Review of a nanobody designed against 2-hydroxy-6-oxo-6-phenylhexa-2,4-dienoate hydrolase

The target is the enzyme 2-hydroxy-6-oxo-6-phenylhexa-2,4-dienoate hydrolase, or possibly one domain of it, with this sequence: MKFYRLGKKENPVIFLLPGTCCHWKANFGGVIPLLTDVFQVVCVSYDGFDETEQTEFPDMLTETKRLESYIQKKFGGRICAAYGCSLGGSFVGLLIQRRKIQIEHGILGSSDLDQAGALKAGLEAALISGILARMFRKGTLPGFMKKRLEKKPPKEQEYYQKMLEMFGVGSTRMSFVTVRSIRRQFYSDLVTPLETDISVPGTTIHCFYAAKMGEEYLQRYQKHFRQPDIRRQELQHEELLVSYPEKWAEEVKSCCGLLHL

The site lies in the N-terminal part of the chain and combines a strand, helical segments and adjoining loops. The binder is a nanobody (VHH) of 115 residues, which starts as: QLQLVESGGGLVQAGGSMRLSCAASRNIEYVQYGWHRQAPGKQRELVAKIFLGYPNYADSVKGRFTISRDNTKNTVYLQMNSLKVEDTAVYYCAAKDLSTGEDYWGQGTQVTVSS

In silico complex, binder last:
């Protein structure tokens, strides 16, 4: 697991946790410059998803422990914030519930917090890993998906294009990623438990609720967290991050009480 | 200390194309490069920026201009297509070192679009 540090060392520390199968540069490259004015930014690069290492993704819990060890060693076990893009929000939840480090502000970015039994999780991980591994190797969309995208309204096409760019589609840059790492990440995210009614003294939990995902995700945030700060957005999954980066950065800073600094 | 030197400006007819170049005197590990412009009597405005290969554009130039970076030459380009008279301005290269917070500016290059 690699960690990339940007910004002034005296600034409050924020960790950026990528989404499912995302490279840290593709996920956060457009927003890092908007944070470094007030944060020391630590970009997390998961095992199996960093081209400079020959690792494979183990599982959610193992990676969470590696995150904790790094935060303990480099930051004395305390950070200002952690932002999780999609799957990264499951990591934020795990870090908070385990209480091995102190996080002042945990921010979940459009996270689904989906849970499944081992059989369903195994089937879904196998299917998705095959499709995504092919997309990474070829650097292109499957033809049927490309045709469906071309039929959408231009505004929706722009959003989906930005999402595909975030996943590294359109180049072979992600071709080093193994089917095993993809499968393990999808599977372990589905089967790794997240507690209910999570409340940790000194930690505020913020949820970027993308309302176009559906009301069931609001209910999941309210189930898992006691009195979460729900920030409702009339947007699609991660649309705030990919389409409105300045507003995204303002919301992140607002969560931490650092807006207008 | 970073030096930025713009080149490629000049006179062009409306509908034409031009490429601006910005040579940086050294490599910076985590740097955001950008192009800004200042038309006569107007404030300087962002045109395009790039960080880690991820570009962003002002709405007024989206689809017509392309920013790119050649890491091997420490050079940033602005390809300007379908130029309009309202694109006439002095164009400035900028760099922001994200590790130190330092901003660097070039001296600017004139772009004049004639009807």
């Amino acid at each position: 697991m690699k960690f990339y540090r940007l910004g002034k060392k005296e600034n409050p520390v924020i960790f950026l946790l990528p989404g499912t199968c995302c490279h840290w540069k593709a996920n956060f490259g457009g927003v890092i410059p908007l944070l470094t004015d007030v944060f020391q930014v630590v970009c997390v690069s998961y095992d199996g998803f960093d081209e400079t290492e020959q690792t494979e993704f183990p599982d959610m819990l193992t990676e969470t422990k590696r995150l904790e060890s790094y935060i303990q060693k480099k930051f004395g076990g305390r950070i200002c914030a952690a932002y999780g893009c999609s799957l990264g929000g499951s990591f934020v939840g795990l870090l908070i519930q385990r209480r091995k480090i102190q996080i002042e502000h945990g921010i979940l970015g459009s996270s689904d917090l989906d849970q499944a039994g081992a059989l369903k999780a195994g089937l879904e991980a196998a299917l998705i890993s095959g499709i995504l591994a092919r997309m990474f190797r070829k650097g292109t969309l499957p033809g049927f998906m490309k045709k469906r995208l071309e039929k959408k309204p231009p505004k929706e096409q722009e959003y989906y294009q930005k999402m595909l760019e975030m996943f590294g589609v359109g180049s072979t840059r992600m071709s080093f990623v193994t089917v095993r790492s993809i499968r393990r990440q999808f599977y372990s995210d589905l089967v790794t438990p997240l507690e209910t009614d999570i409340s940790v003294p000194g930690t505020t939990i913020h949820c970027f609720y993308a309302a176009k995902m559906g009301e069931e995700y609001l209910q999941r945030y309210q189930k898992h967290f006691r009195q979460p700060d729900i920030r409702r957005q009339e947007l699609q999954h991660e649309e705030l991050l990919v389409s409105y980066p300045e507003k995204w950065a303002e919301e992140v800073k607002s969560c931490c009480g650092l807006l207008h600094l | 200390q970073l030096q930025l030197v713009e080149s490629g400006g000049g006179l062009v007819q409306a509908g034409g194309s031009m490429r601006l170049s910005c040579a940086a005197s050294r490599n910076i590990e985590y740097v955001q490069y950008g192009w800004h412009r200042q038309a006569p009597g107007k404030q300087r405005e962002l045109v395009a920026k790039i960080f880690l290969g991820y570009p962003n554009y002002a709405d007024s130039v989206k689809g017509r201009f392309t920013i790119s970076r050649d890491n091997t030459k420490n050079t940033v380009y602005l390809q300007m297509n379908s130029l309009k008279v309202e694109d006439t301005a002095v164009y400035y290269c900028a760099a922001k070192d994200l590790s130190t917070g330092e901003d660097y500016w070039g001296q600017g290059t004139q772009v004049t679009v004639s009807s």

On the target, Y4 and L6 belong to the strand, and G7 and K8 to the loop after it. W24, K25, A26, I32, P33, L34 and T36 are helical, while G29, G30 and D37 lie in loops. Both chains are numbered sequentially, with no antibody numbering scheme. All structures and effects on binding described here are computed predictions, not laboratory measurements. Each mutant is made from the working design, meaning the best design so far, and is compared with it.

After Q32E, the predicted affinity for the target is about the same. Binder Q32, in CDR1, rests against target P33, and glutamate does likewise. The two side chains have nearly the same shape, and the added charge finds no partner, which may be why it matters little. The starting sequence remains the working design.

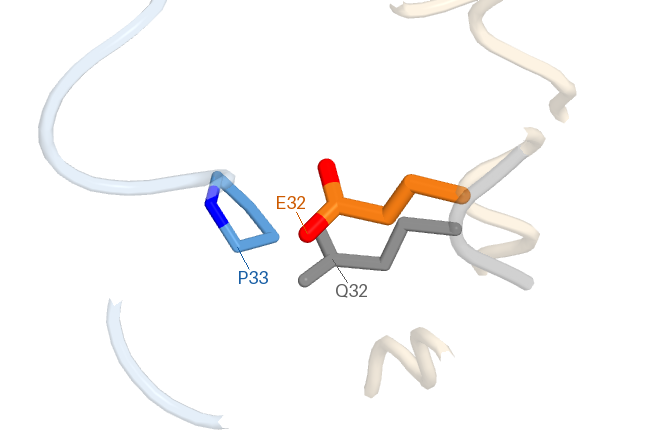
Q32E beside target P33, with the old side chain in gray, the new one in orange and target residues in blue. Dashes in these pictures mark polar contacts in a single prediction; the text goes by what most predictions agree on, which may be fewer bonds.

Swapped into the working design, L98F impairs predicted binding. Binder L98, in CDR3, touches target P33 and forms a backbone-to-backbone hydrogen bond with target G7. Phenylalanine keeps both and reaches target T36, while binder Y54 gains a hydrogen bond to the backbone of target K25. These added contacts do not explain the decline, though a rigid ring may fit less comfortably here. Leucine stays.

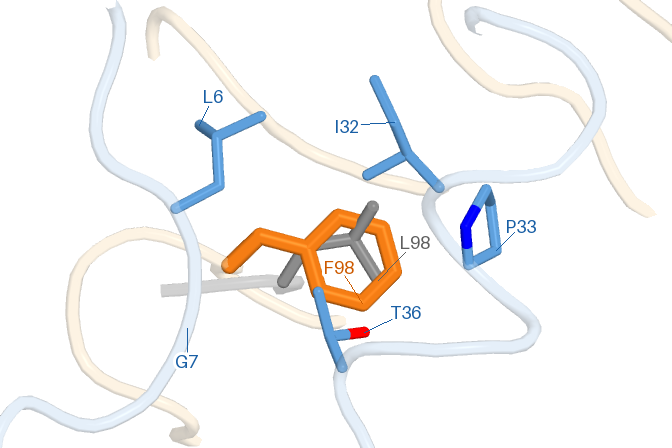
L98F among target L6, G7, I32, P33 and T36.

Adding L98I to the binder is expected to leave binding much as it is. Isoleucine preserves the hydrogen bond to target G7 and the contact with P33, and also meets L6 and T36. The position seems to accept another aliphatic residue of the same size, but touching more of the target brings no clear benefit, and the substitution is not kept.

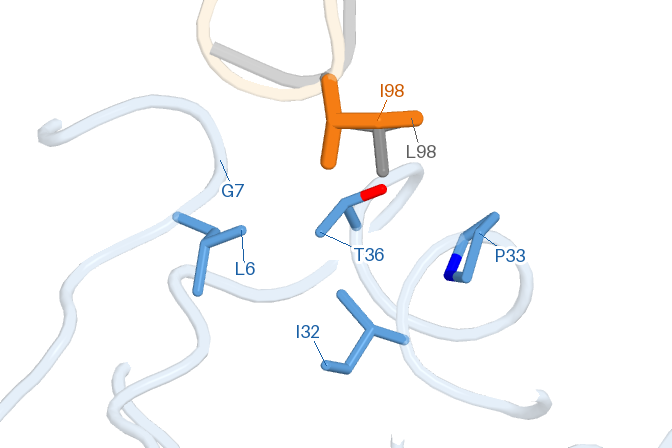
L98I with target L6, G7, I32, P33 and T36.

In this binder, L98Y greatly reduces predicted binding. Like phenylalanine, tyrosine lies against target P33 and T36, and binder Y54 again picks up a hydrogen bond to the backbone of target K25. This time, however, the backbone bond to target G7 is lost. Accommodating the ring and its hydroxyl may pull the CDR3 backbone out of line, which would explain why tyrosine costs more than phenylalanine. L98 is retained.

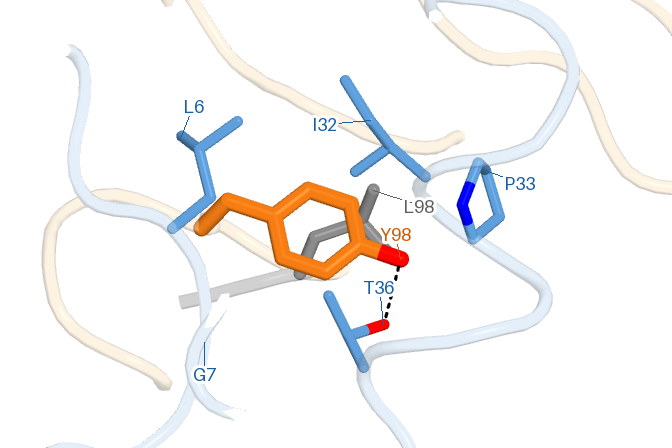
L98Y near target L6, G7, I32, P33 and T36.

For Y30V, the computed affinity shows a steep decline from the working design. Binder Y30, in CDR1, spans target L6 on the strand and W24 on a helix. Valine reaches only L6, and binder L98 also loses its contact with target P33. Being hydrophobic is apparently not enough here, and the reach of the ring may help to seat the rest of the interface. Tyrosine stays.

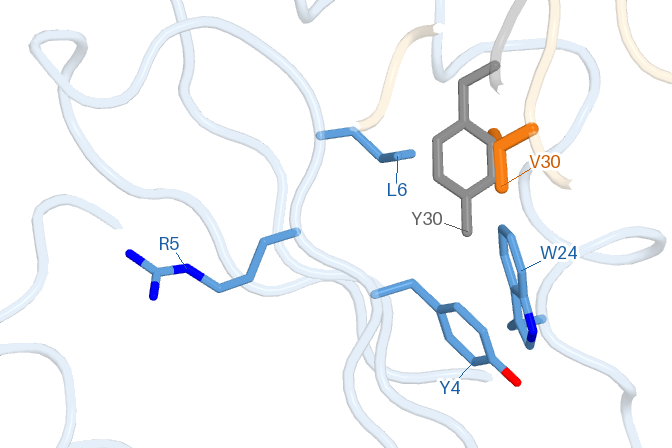
Y30V with target Y4, R5, L6 and W24.

After L52R, the predicted affinity is far lower. Binder L52, in CDR2, sits against target W24 and K25. The mutant cannot be placed reliably on the target, so there are no new contacts to interpret. One plausible cause is that a long, positively charged side chain next to a lysine replaces nonpolar packing with repulsion. The substitution is dropped.

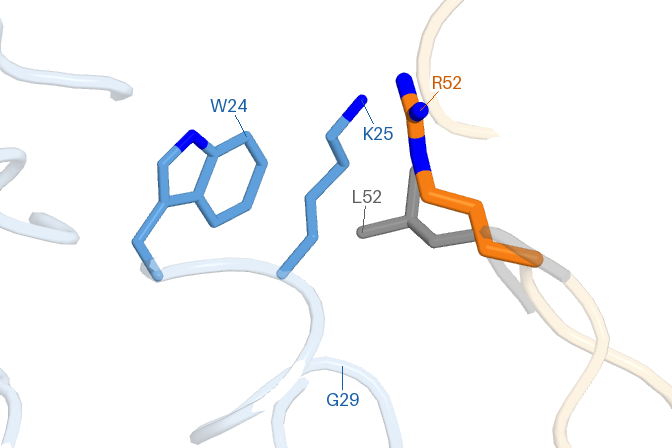
The site of L52R, with target W24, K25 and G29.

Introduced into the working design, F51L severely impairs modelled binding. Binder F51, also in CDR2, covers target I32 and P33, a nonpolar patch of a kind that suits an aromatic ring. With leucine, the arrangement of the complex is too uncertain to read. The smaller side chain may be unable to replace the flat face that phenylalanine offers to the proline, and F51 is retained.

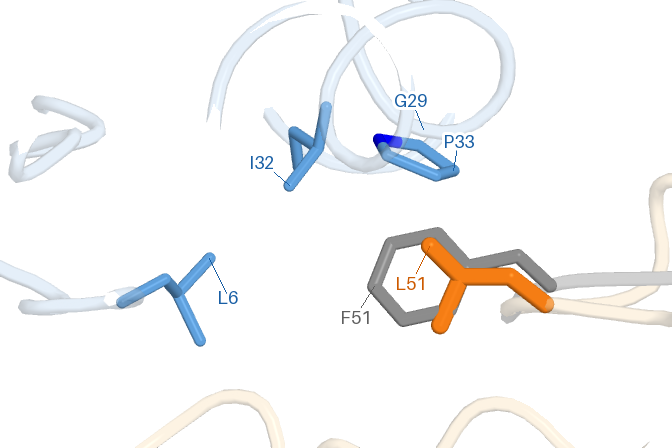
The site of F51L, with target L6, G29, I32 and P33.

Adding T100K is predicted to make little difference to binding. Binder T100, in CDR3, only grazes target K8, and the same is true of lysine. The position is probably too peripheral for the like charges to matter much. The working design is unchanged.

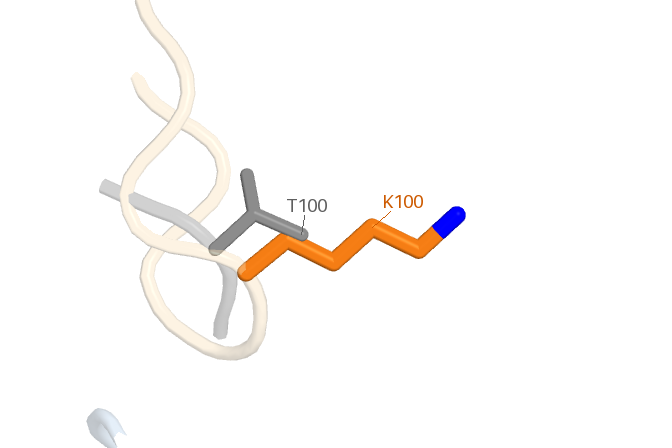
T100K, with no target residue close enough to be drawn.

In this binder, Y54W does not appreciably alter predicted binding. Binder Y54, in CDR2, contacts target K25 and G29 and hydrogen-bonds to the backbone of A26. Tryptophan bonds to the backbone of target K25 instead and spreads across K25, A26, G29 and G30. The larger ring appears to exchange one arrangement for another of similar worth, and it is not carried forward.

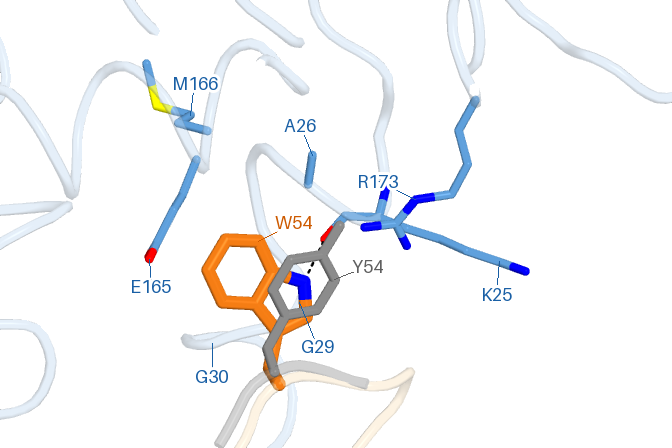
Y54W with nearby target residues, including K25, A26, G29 and G30.

With Y30R, the computed affinity falls below that of the working design. Arginine keeps the contact with target L6 but loses W24, and a new contact between binder F51 and target L6 does not make up the difference. Arginine costs less than valine does, yet both give up W24, which suggests that the aromatic ring is useful here. Y30 remains.

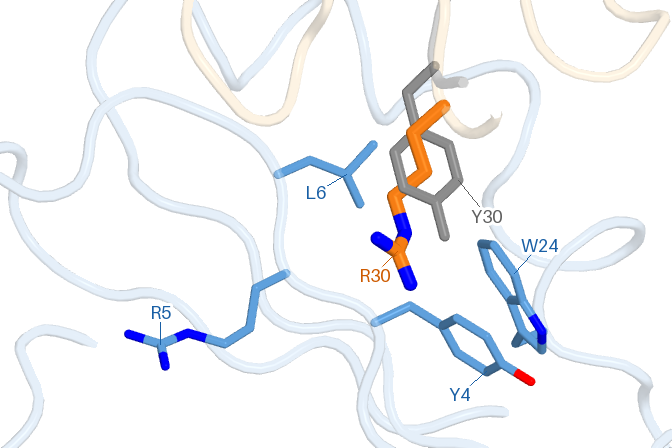
Y30R with target Y4, R5, L6 and W24.

After Q32Y, the predicted affinity is lower. Tyrosine touches target P33 just as glutamine does, but binder L98 now meets target T36 in place of P33. Since the similarly sized glutamate is tolerated, the likely problem is bulk, with the ring crowding L98 away from the proline they share. Glutamine is kept.

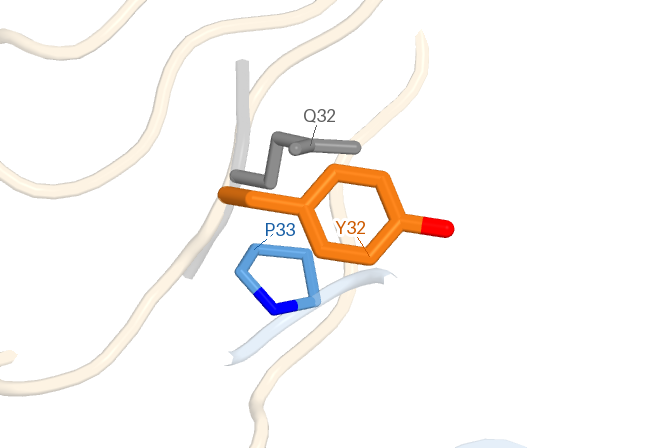
Q32Y beside target P33.

Swapped into the working design, L52D weakens predicted binding. Aspartate stays against target K25 and forms a salt bridge with it, but the contact with target W24 disappears. A surface salt bridge often yields little once the cost of shedding water is paid, and here it seems worth less than leucine's nonpolar packing. The negative charge does less harm than the positive one, but L52 outperforms both and stays.

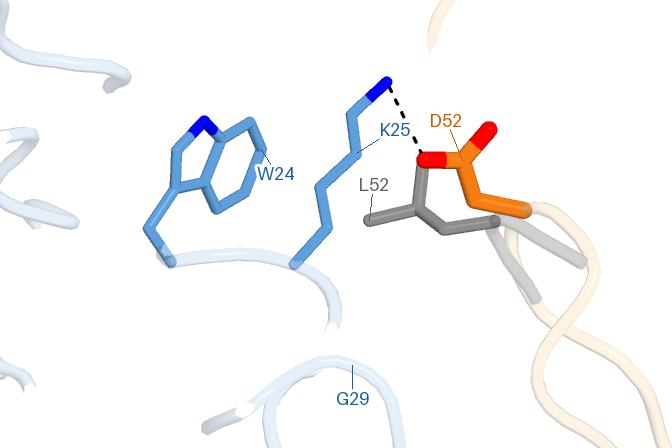
L52D with target W24, K25 and G29.

Adding Y54F is expected to make binding tighter. Removing the hydroxyl gives up the hydrogen bond to the backbone of target A26, and the ring now lies on A26, G29 and G30 rather than K25 and G29. Alanine and glycine leave a shallow surface that a plain ring may approach more snugly. Tryptophan touches these residues too without a gain, so the contacts alone do not settle the reason. The Y54F mutant becomes the working design.

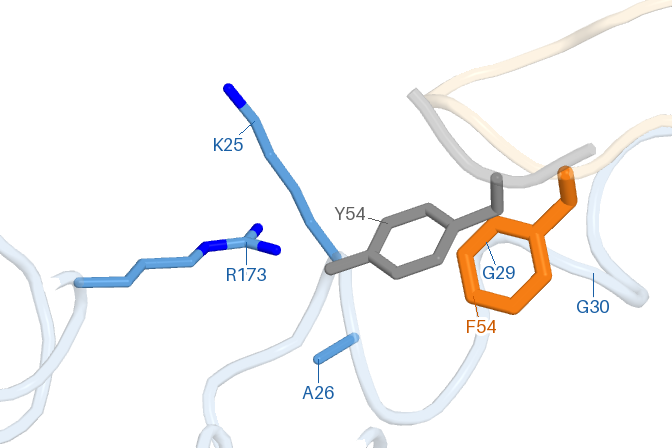
Y54F with target K25, A26, G29, G30 and R173.

In this binder, F54N leaves predicted binding about the same. Asparagine keeps the contacts with target G29 and G30, loses A26 and hydrogen-bonds to the backbone of K25. Elsewhere, binder F51 gains target L6 and binder Y30 loses target W24. These changes seem to balance, which suggests that position 54 does not require a ring and that losing W24 may not be the whole explanation for the Y30 mutants. F54 is retained.

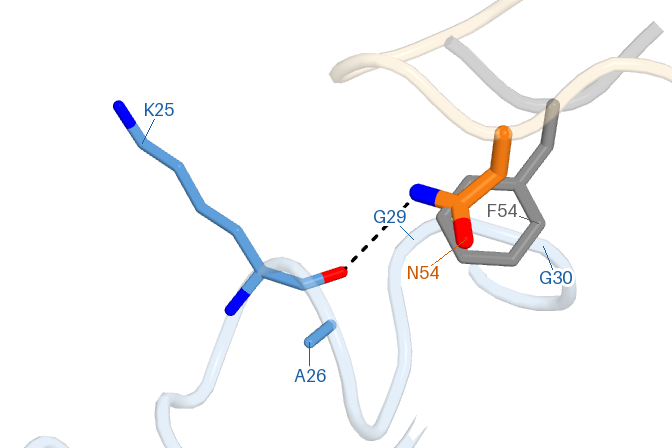
F54N with target K25, A26, G29 and G30.

For G101M, the computed affinity improves on the working design. Binder G101, in CDR3, has no side chain and makes no consistent contact with the target. Methionine reaches target G7, K8 and T36. Its flexible, nonpolar chain probably fills unused space between the loop and the helix, close to where binder L98 bonds to the target backbone. The substitution is carried forward.

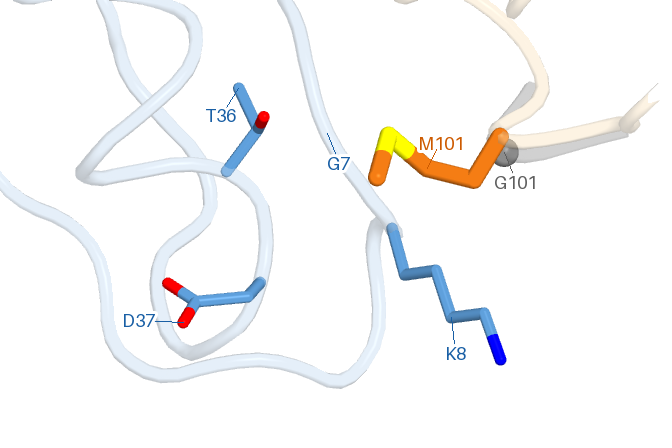
G101M with target G7, K8, T36 and D37.

The best design overall is Y54F+G101M. It is predicted to bind far better than the starting nanobody, and its interface is modelled with confidence. Its sequence is: QLQLVESGGGLVQAGGSMRLSCAASRNIEYVQYGWHRQAPGKQRELVAKIFLGFPNYADSVKGRFTISRDNTKNTVYLQMNSLKVEDTAVYYCAAKDLSTMEDYWGQGTQVTVSS

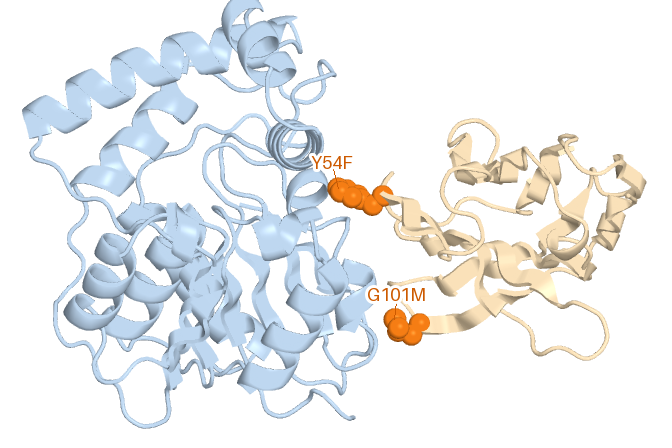
The whole final complex, with the target in pale blue, the binder in pale orange and the side chains from Y54F+G101M as orange spheres.

For this target, the predictions favor a largely nonpolar binding surface built around binder Y30, F51, L52 and L98. In the final complex, Y30 lies on target Y4, L6 and W24, and F51 on target G29, I32 and P33, and both fare better than the nonaromatic replacements tried. Binder L52, which ends up against target K25 and G29, is preferred to either arginine or aspartate. Position 98 does best with leucine or isoleucine, touching target P33 and keeping the backbone hydrogen bond to G7.

Around these residues, the predictions favor methionine at binder position 101, reaching target G7, K8 and T36, and phenylalanine at position 54 over target G29 and G30, with asparagine a comparable alternative. Binder position 32 accepts glutamine or glutamate, and position 100 threonine or lysine. They argue against aromatic bulk at positions 32 and 98, removing the rings at 30 and 51, and placing a charge at 52, even one that forms a salt bridge.